**Scientist:** A lysine on one of the target's helices meets both CDR1 and CDR3 of our nanobody, with CDR2 alongside. The target is a bacterial methylmalonyl-CoA epimerase.

Its sequence is: MIKKINHVGVAVKDLDKAVSLFENAFGAKVIFRKVFEDQKLESAMVSMGENRFELSQTIDPDGVMGKFIENRGEGIHHVSLQVEDMEKAIAHFENQGLKVVGKGTVGSGGNKICFLHPKDIFGVLIEIIEPAKG

The starting nanobody is: QVQLQESGGGLVQAGGSLRLSCTYSGQGFSTSDMGWFRQAPGKERETVATISWTGRSTQYADAVKGRFTISRDNAKDTVYLEMNSLKPEDTAVYYCASNYFRLPDGIFDNWGQGTQVTVSS

Computed backbone of the complex, before any changes:
């Protein structure tokens, strides 16, 4: 069902500083850095071996990362778990009593995503991702 | 536990006005985006208007632009929909919804019970 952790999402106030810290302290390499206008944030996906972190800075306080930082400060926002088949995964999670939100969301690059509401998972926001084929 | 309660619906003549209110109970109103949605019989639920947690960003469906205004009062944990120049096609059950602060923009996870708005011709 779950193939791997795809990435850990981290909310930061200053993306340049965060990228520099990950590069210098952990030997991270930037895979991509991109503005996501629909979510009002800029992200850098960094890798350390097979592990990935998505470091995100809000562009606008109204966006999700602005709202998160106002509530909780900087820190881990979500964990993304990779699946092969989104529809089968959703059916399984709902059968287990988890609340799935954001069904039908398509991320950049054509990835299918949805979320498991954190109220059922100890306050952890789980993103579920099915990468685009190809 | 978040609970949303709508009020202010009713019967009104075309061209008339109504003000809907939605009272938010529970923690987190000040960091929640809020929205009004509607569903007419036999139709899918559609977005009417949304307002960001700061109140600085609003979005409206094309069908209601210039006629409806969404606003929020953080002191009263309440969001409003001022509906002017009402048309029979505005007849629907109107729902208030909130977005939990961790969820991406546009994902509303808490919903009220709805209030009926009926616009007679």
């Amino acid at each position: 069902m779950i193939k791997k952790i795809n990435h850990v999402g981290v909310a930061v106030k200053d993306l340049d500083k965060a990228v520099s810290l990950f590069e210098n302290a952990f030997g991270a390499k930037v895979i991509f850095r991109k503005v996501f206008e629909d979510q009002k944030l800029e992200s850098a996906m960094v890798s350390m071996g097979e592990n990935r972190f998505e470091l995100s800075q809000t562009i606008d306080p109204d966006g999700v990362m602005g709202k998160f930082i106002e509530n909780r400060g900087e820190g881990i926002h979500h964990v993304s778990l990779q699946v092969e088949d989104m529809e089968k995964a959703i059916a399984h999670f709902e059968n287990q009593g988890l609340k799935v939100v954001g069904k039908g969301t398509v991320g950049s690059g054509g990835n299918k995503i949805c979320f498991l509401h954190p109220k059922d998972i100890f306050g952890v926001l789980i993103e579920i991702i099915e990468p685009a084929k190809g | 536990q978040v609970q949303l309660q709508e009020s202010g619906g009713g019967l009104v003549q075309a061209g008339g006005s109504l003000r809907l209110s939605c009272t938010y109970s529970g923690q987190g109103f000040s960091t929640s985006d809020m929205g009004w949605f509607r569903q007419a019989p036999g139709k899918e639920r559609e977005t009417v208007a949304t307002i960001s947690w700061t109140g600085r960003s609003t979005q409206y469906a094309d069908a209601v632009k210039g006629r409806f205004t969404i606003s929020r009062d953080n002191a009263k944990d309440t969001v409003y929909l001022e509906m002017n120049s009402l048309k029979p096609e505005d007849t629907a059950v109107y729902y208030c919804a909130s977005n939990y602060f961790r969820l991406p923009d546009g994902i509303f996870d808490n919903w009220g019970q709805g209030t009926q708005v009926t616009v007679s011709s």

**Colleague:** That is the target's Lys67, numbering sequentially along each chain rather than by an antibody scheme. Every structure and outcome here is a prediction, and none is measured.

**Scientist:** In the binder's CDR3, Phe101 rests against the target's Lys67, Phe68, Asn71 and Arg72. What does Phe101→Ile do?

**Colleague:** It ranks level with the start, which remains the running best. Of those partners, isoleucine reaches only Asn71, and some polar links disappear elsewhere. The contacts don't explain why this costs so little.

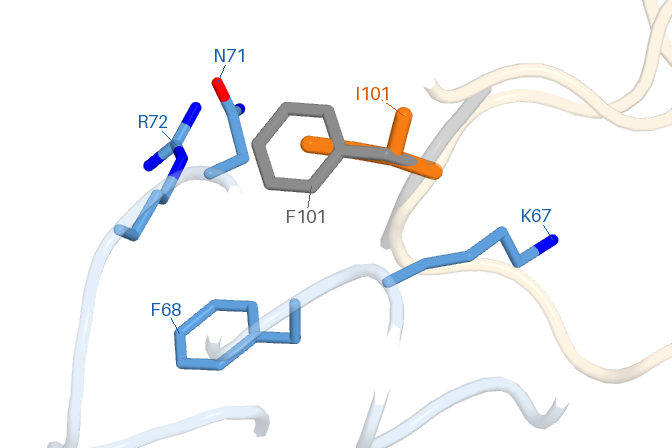
Phe101→Ile, with the old side chain gray, the new one orange, and target residues Lys67, Phe68, Asn71 and Arg72 blue. The close-ups each come from a single predicted structure, whose polar contacts are dashed; the text counts only contacts that most of the models share.

**Scientist:** Ser52 in CDR2 sits against the target's Asp62 and hydrogen-bonds to it. How about Ser52→His?

**Colleague:** That variant ranks far lower, and its placement on the target is uncertain. A ring may be too bulky where a small hydroxyl fits.

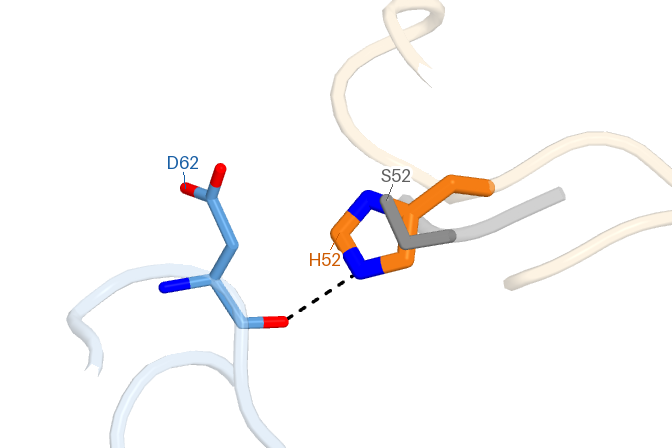
Ser52→His beside target Asp62.

**Scientist:** And Pro104→Val, where the CDR3 proline lies against the target's Phe115?

**Colleague:** It underperforms in silico, with no reliable bound structure. Valine branches close to the backbone, which might suit this stretch of loop poorly.

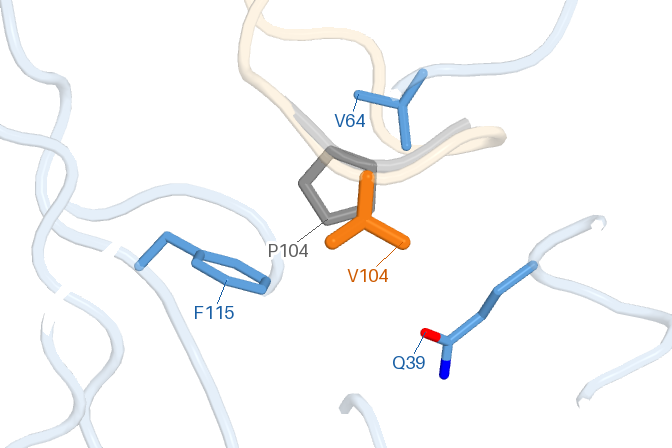
Pro104→Val with target Gln39, Val64 and Phe115.

**Scientist:** What about Pro104→Lys at that same contact with target Phe115?

**Colleague:** The ranking hardly moves, so proline stays. Lysine still touches Phe115, although the binder's Asp105 loses its salt bridge to target Lys67. The proline ring seems dispensable, perhaps because lysine's hydrocarbon stem offers a similar surface.

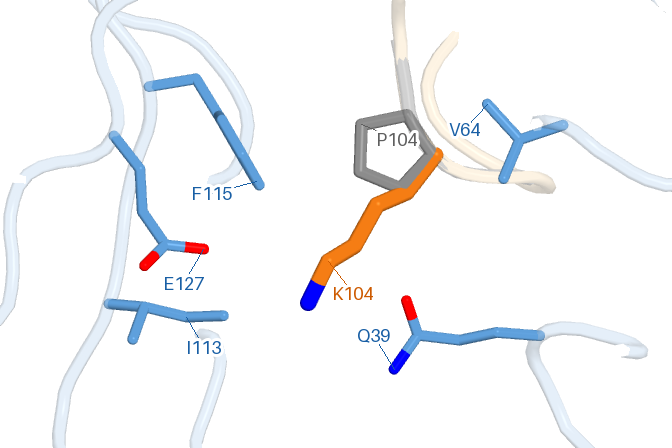
Pro104→Lys with target Gln39, Val64, Ile113, Phe115 and Glu127.

**Scientist:** Arg56 in CDR2 forms a salt bridge with target Asp62. How does Arg56→Asn fare?

**Colleague:** About the same as the running best. Asparagine only grazes Asp62, and CDR3 loses hydrogen bonds to the target's backbone at Val64 and Gly123. The salt bridge apparently contributes little.

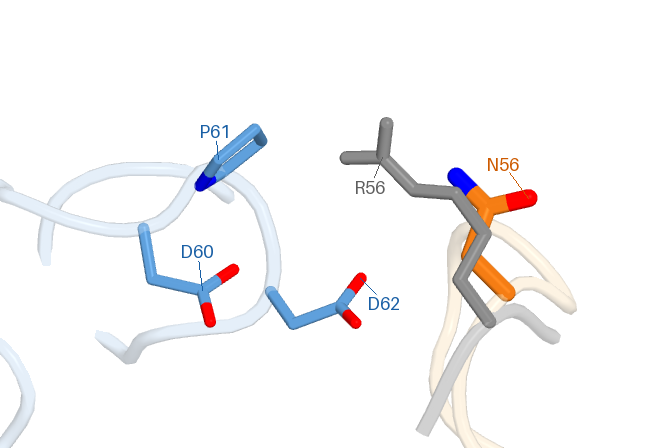
Arg56→Asn near target Asp60, Pro61 and Asp62.

**Scientist:** And if Arg56→Met replaces that partner of target Asp62?

**Colleague:** It is a comparable predicted binder. Methionine scarcely reaches Asp62, while the binder's Trp53 picks up target Gly66. A flexible nonpolar chain seems to find little to grip here.

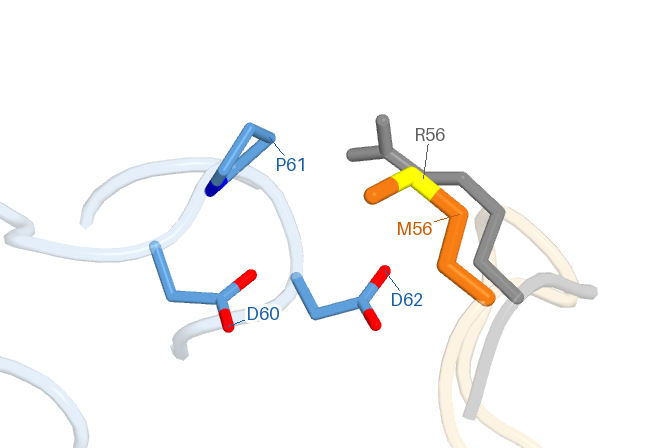
Arg56→Met near target Asp60, Pro61 and Asp62.

**Scientist:** Arg102 in CDR3 touches the target's Phe68 and Leu125 and lies near its like-charged Arg72. It hydrogen-bonds to the backbone of target Gly123, and its own backbone bonds to target His77. What follows from Arg102→Asp?

**Colleague:** No real change in rank, so arginine stays. Aspartate keeps the Phe68 and His77 contacts but loses Leu125 and Gly123, and the binder's Phe101 loses touch with target Lys67 and Phe68. Relief from charge repulsion may be offset by a looser fit.

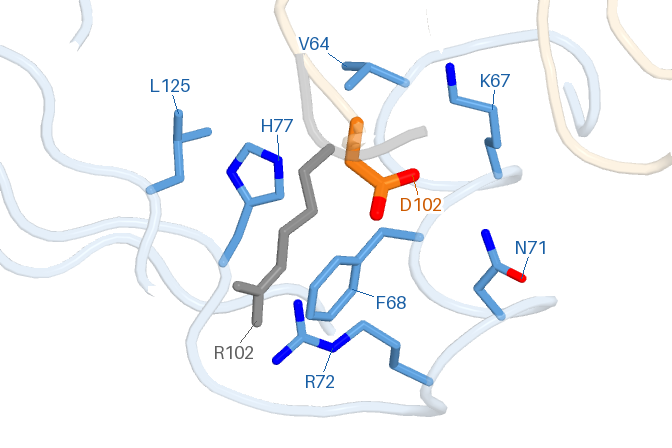
Arg102→Asp amid target residues including Phe68, Arg72, His77 and Leu125.

**Scientist:** Back at the binder's Ser52 and its hydrogen bond to target Asp62, what does Ser52→Asp give?

**Colleague:** A poorer predicted binder, whose position cannot be trusted. The edit would put a carboxylate beside another carboxylate, so repulsion and the loss of a hydrogen-bond donor are plausible causes.

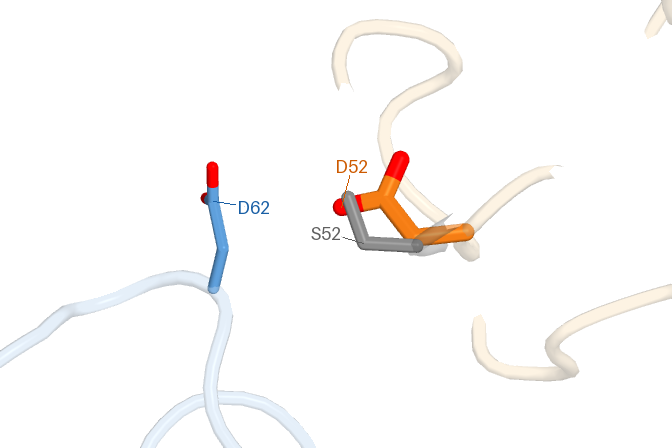
Ser52→Asp beside target Asp62.

**Scientist:** Asp33 in CDR1 leans on target Lys67 and forms a salt bridge with it. What about Asp33→Ser?

**Colleague:** It roughly ties with the running best and is not kept. Serine makes only glancing contact with Lys67. That lysine has other partners on the binder, which may make this charge pair expendable.

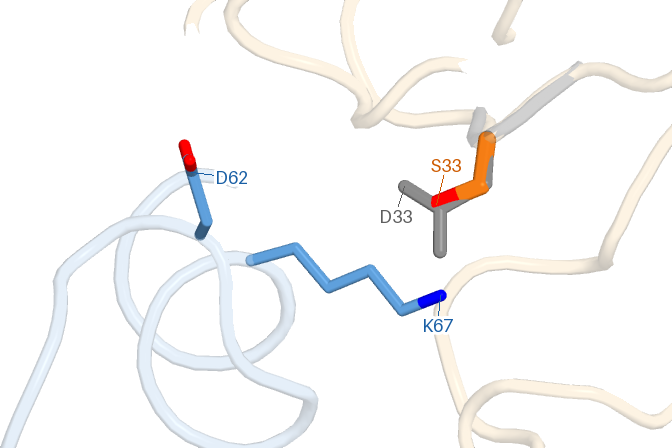
Asp33→Ser with target Asp62 and Lys67.

**Scientist:** Arg56→Gly removes the binder side chain that pairs with target Asp62. How does that rank?

**Colleague:** Essentially level, and arginine remains. Glycine hardly meets Asp62, while the binder's Thr31 settles against target Glu70 and Asn71. With asparagine and methionine, this suggests the interface needs little from the side chain here.

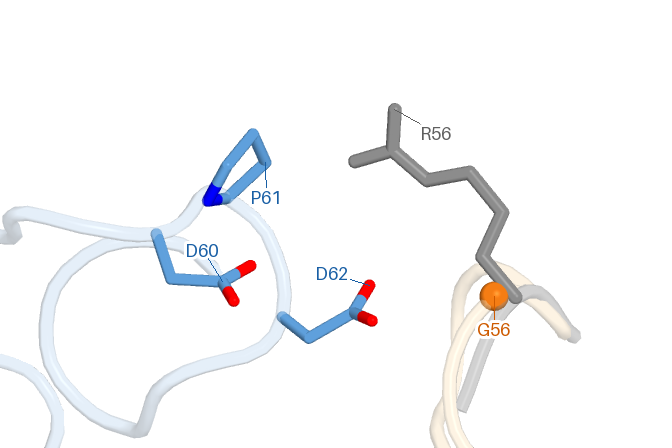
Arg56→Gly near target Asp60, Pro61 and Asp62.

**Scientist:** Thr54 in CDR2 also touches and hydrogen-bonds to target Asp62. What happens with Thr54→His?

**Colleague:** The variant ranks lower and yields no dependable arrangement. As at binder position 52, a small hydroxyl probably fits the carboxylate better than a ring does.

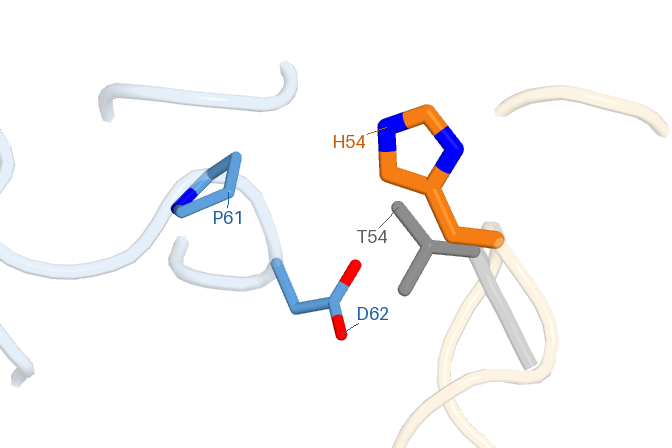
Thr54→His with target Pro61 and Asp62.

**Scientist:** What about Phe101→Trp, at the binder's contact with target Lys67, Phe68, Asn71 and Arg72?

**Colleague:** It outperforms the start in silico and becomes the running best. Tryptophan meets the same residues, though the binder's Arg102 slips off target Leu125. With no new partners to credit, I infer that the broader ring covers this helical patch more fully.

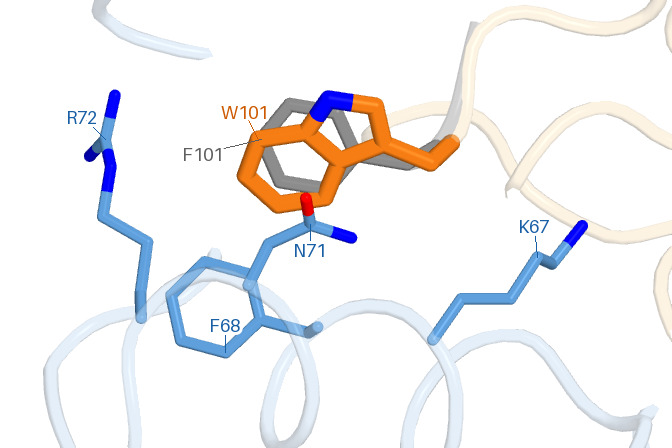
Phe101→Trp with target Lys67, Phe68, Asn71 and Arg72.

**Scientist:** So Trp101 carries forward. Ile107 in CDR3 nestles against the target's Val101, Gly102 and Phe115. How does Ile107→Ser do?

**Colleague:** It is a far poorer predicted binder, with no trustworthy placement. Small, polar serine would probably leave that nonpolar patch uncovered.

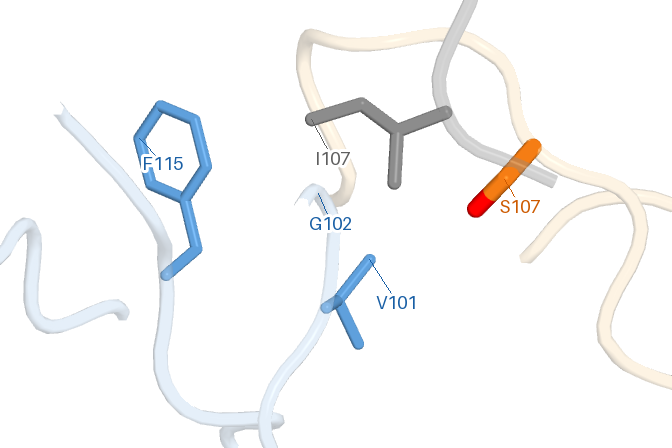
Ile107→Ser with target Val101, Gly102 and Phe115.

**Scientist:** In the running best, Thr31 of CDR1 rests on target Asn71. What does Thr31→Phe do?

**Colleague:** It ranks higher, so Phe31 joins Trp101 in the running best. The ring spans target Glu70 and Asn71, and the binder's Arg102 regains target Leu125. Even polar helix residues have carbon surfaces for a ring to lie on, which likely helps here.

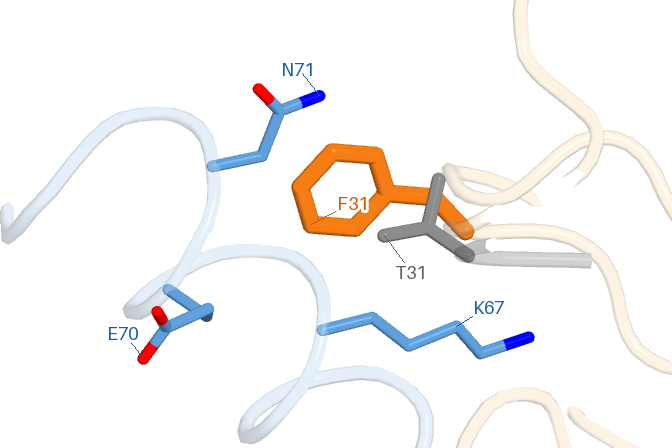
Thr31→Phe with target Lys67, Glu70 and Asn71.

**Scientist:** The binder's Arg56 still has its salt bridge to target Asp62. And Arg56→Tyr?

**Colleague:** That underperforms by a wide margin in silico, and how it would sit is unclear. Losing the bridge is tolerated in the starting design, so the rigid, bulky ring is the likelier culprit, although the background differs too.

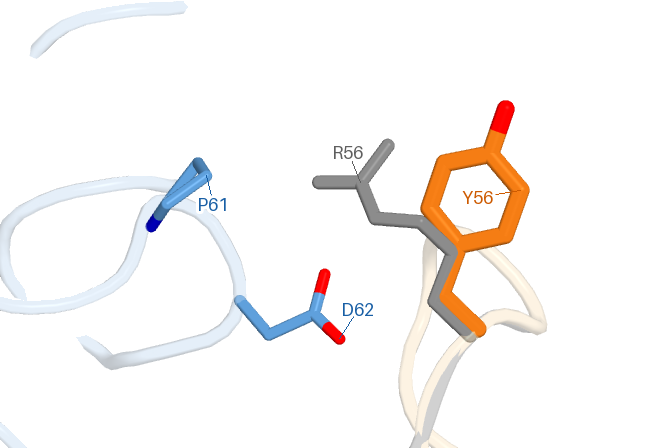
Arg56→Tyr laid onto the earlier design's pose, with target Pro61 and Asp62.

**Scientist:** On this running best, Thr54 still hydrogen-bonds to target Asp62. What does Thr54→His do here?

**Colleague:** It ranks lower here as well. Histidine touches Asp62 but makes no hydrogen bond, supporting the idea that threonine's hydroxyl matters.

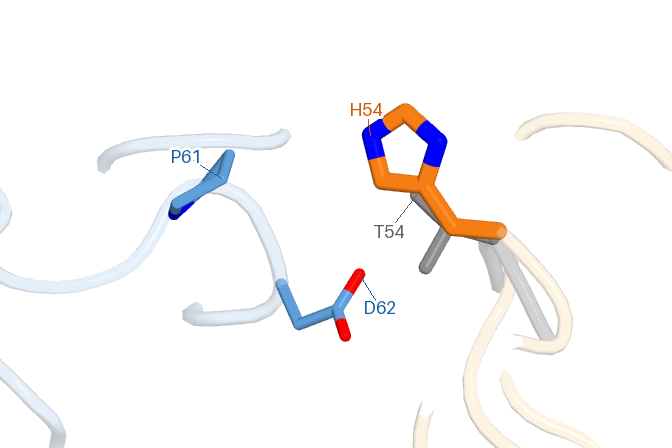
Thr54→His beside target Pro61 and Asp62.

**Scientist:** The binder's Trp101 covers target Lys67, Phe68, Asn71 and Arg72. How about Trp101→Leu?

**Colleague:** That ranks far lower. Leucine reaches the same residues, but the binder's Tyr100 loses target His117 and Pro118, and its Arg102 loses a hydrogen bond to the backbone of target His77. Tryptophan may help seat the surrounding loop. Since isoleucine matches phenylalanine in the starting design, the advantage seems specific to tryptophan's breadth rather than to any aromatic ring.

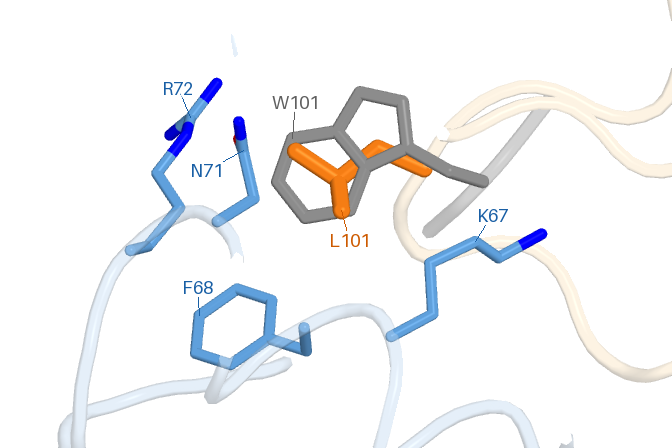
Trp101→Leu with target Lys67, Phe68, Asn71 and Arg72.

**Scientist:** The binder's Arg102 now touches target Phe68 and Leu125, hydrogen-bonds to the backbone at His77 and Gly123, and remains near Arg72. What does Arg102→Met give?

**Colleague:** A better predicted binder, and the new running best. Methionine gives up those bonds to the target's backbone, but its own backbone still bonds to His77. It keeps Phe68 and Leu125 and adds target Pro118, while the binder's Phe31 reaches target Lys67. It probably wins by removing the repulsion while also filling a nonpolar pocket, which aspartate cannot do.

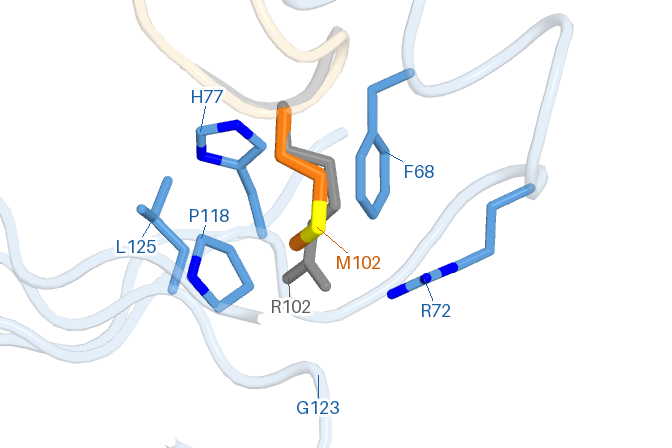
Arg102→Met with target Phe68, Arg72, His77, Pro118, Gly123 and Leu125.

**Scientist:** Which design is best overall?

**Colleague:** The one carrying Thr31→Phe, Phe101→Trp and Arg102→Met. It ranks far higher than the start, and its interface is predicted with confidence.

Its sequence is: QVQLQESGGGLVQAGGSLRLSCTYSGQGFSFSDMGWFRQAPGKERETVATISWTGRSTQYADAVKGRFTISRDNAKDTVYLEMNSLKPEDTAVYYCASNYWMLPDGIFDNWGQGTQVTVSS

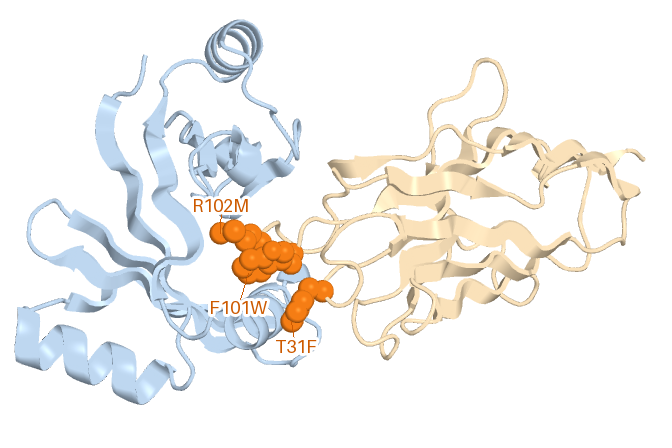
The whole final complex, with the target pale blue, the binder pale orange, and side chains that differ from the start as orange spheres.

**Scientist:** So what does this target want from a binder?

**Colleague:** The predictions favor broad rings against the target's helical stretch from Lys67 to Arg72, with tryptophan at binder position 101 and phenylalanine at 31. At binder position 102 they favor an uncharged, flexible, nonpolar chain among target Phe68, Pro118 and Leu125. They also favor keeping the binder's hydrophobic Ile107 over target Val101 and Phe115, and the small hydroxyls of its Ser52 and Thr54 at target Asp62.

The salt bridges from the binder's Asp33 and Arg56 each look optional. The binder residues to avoid, by these predictions, are histidine or aspartate at 52, histidine at 54, tyrosine at 56, leucine in place of tryptophan at 101, valine at 104 and serine at 107.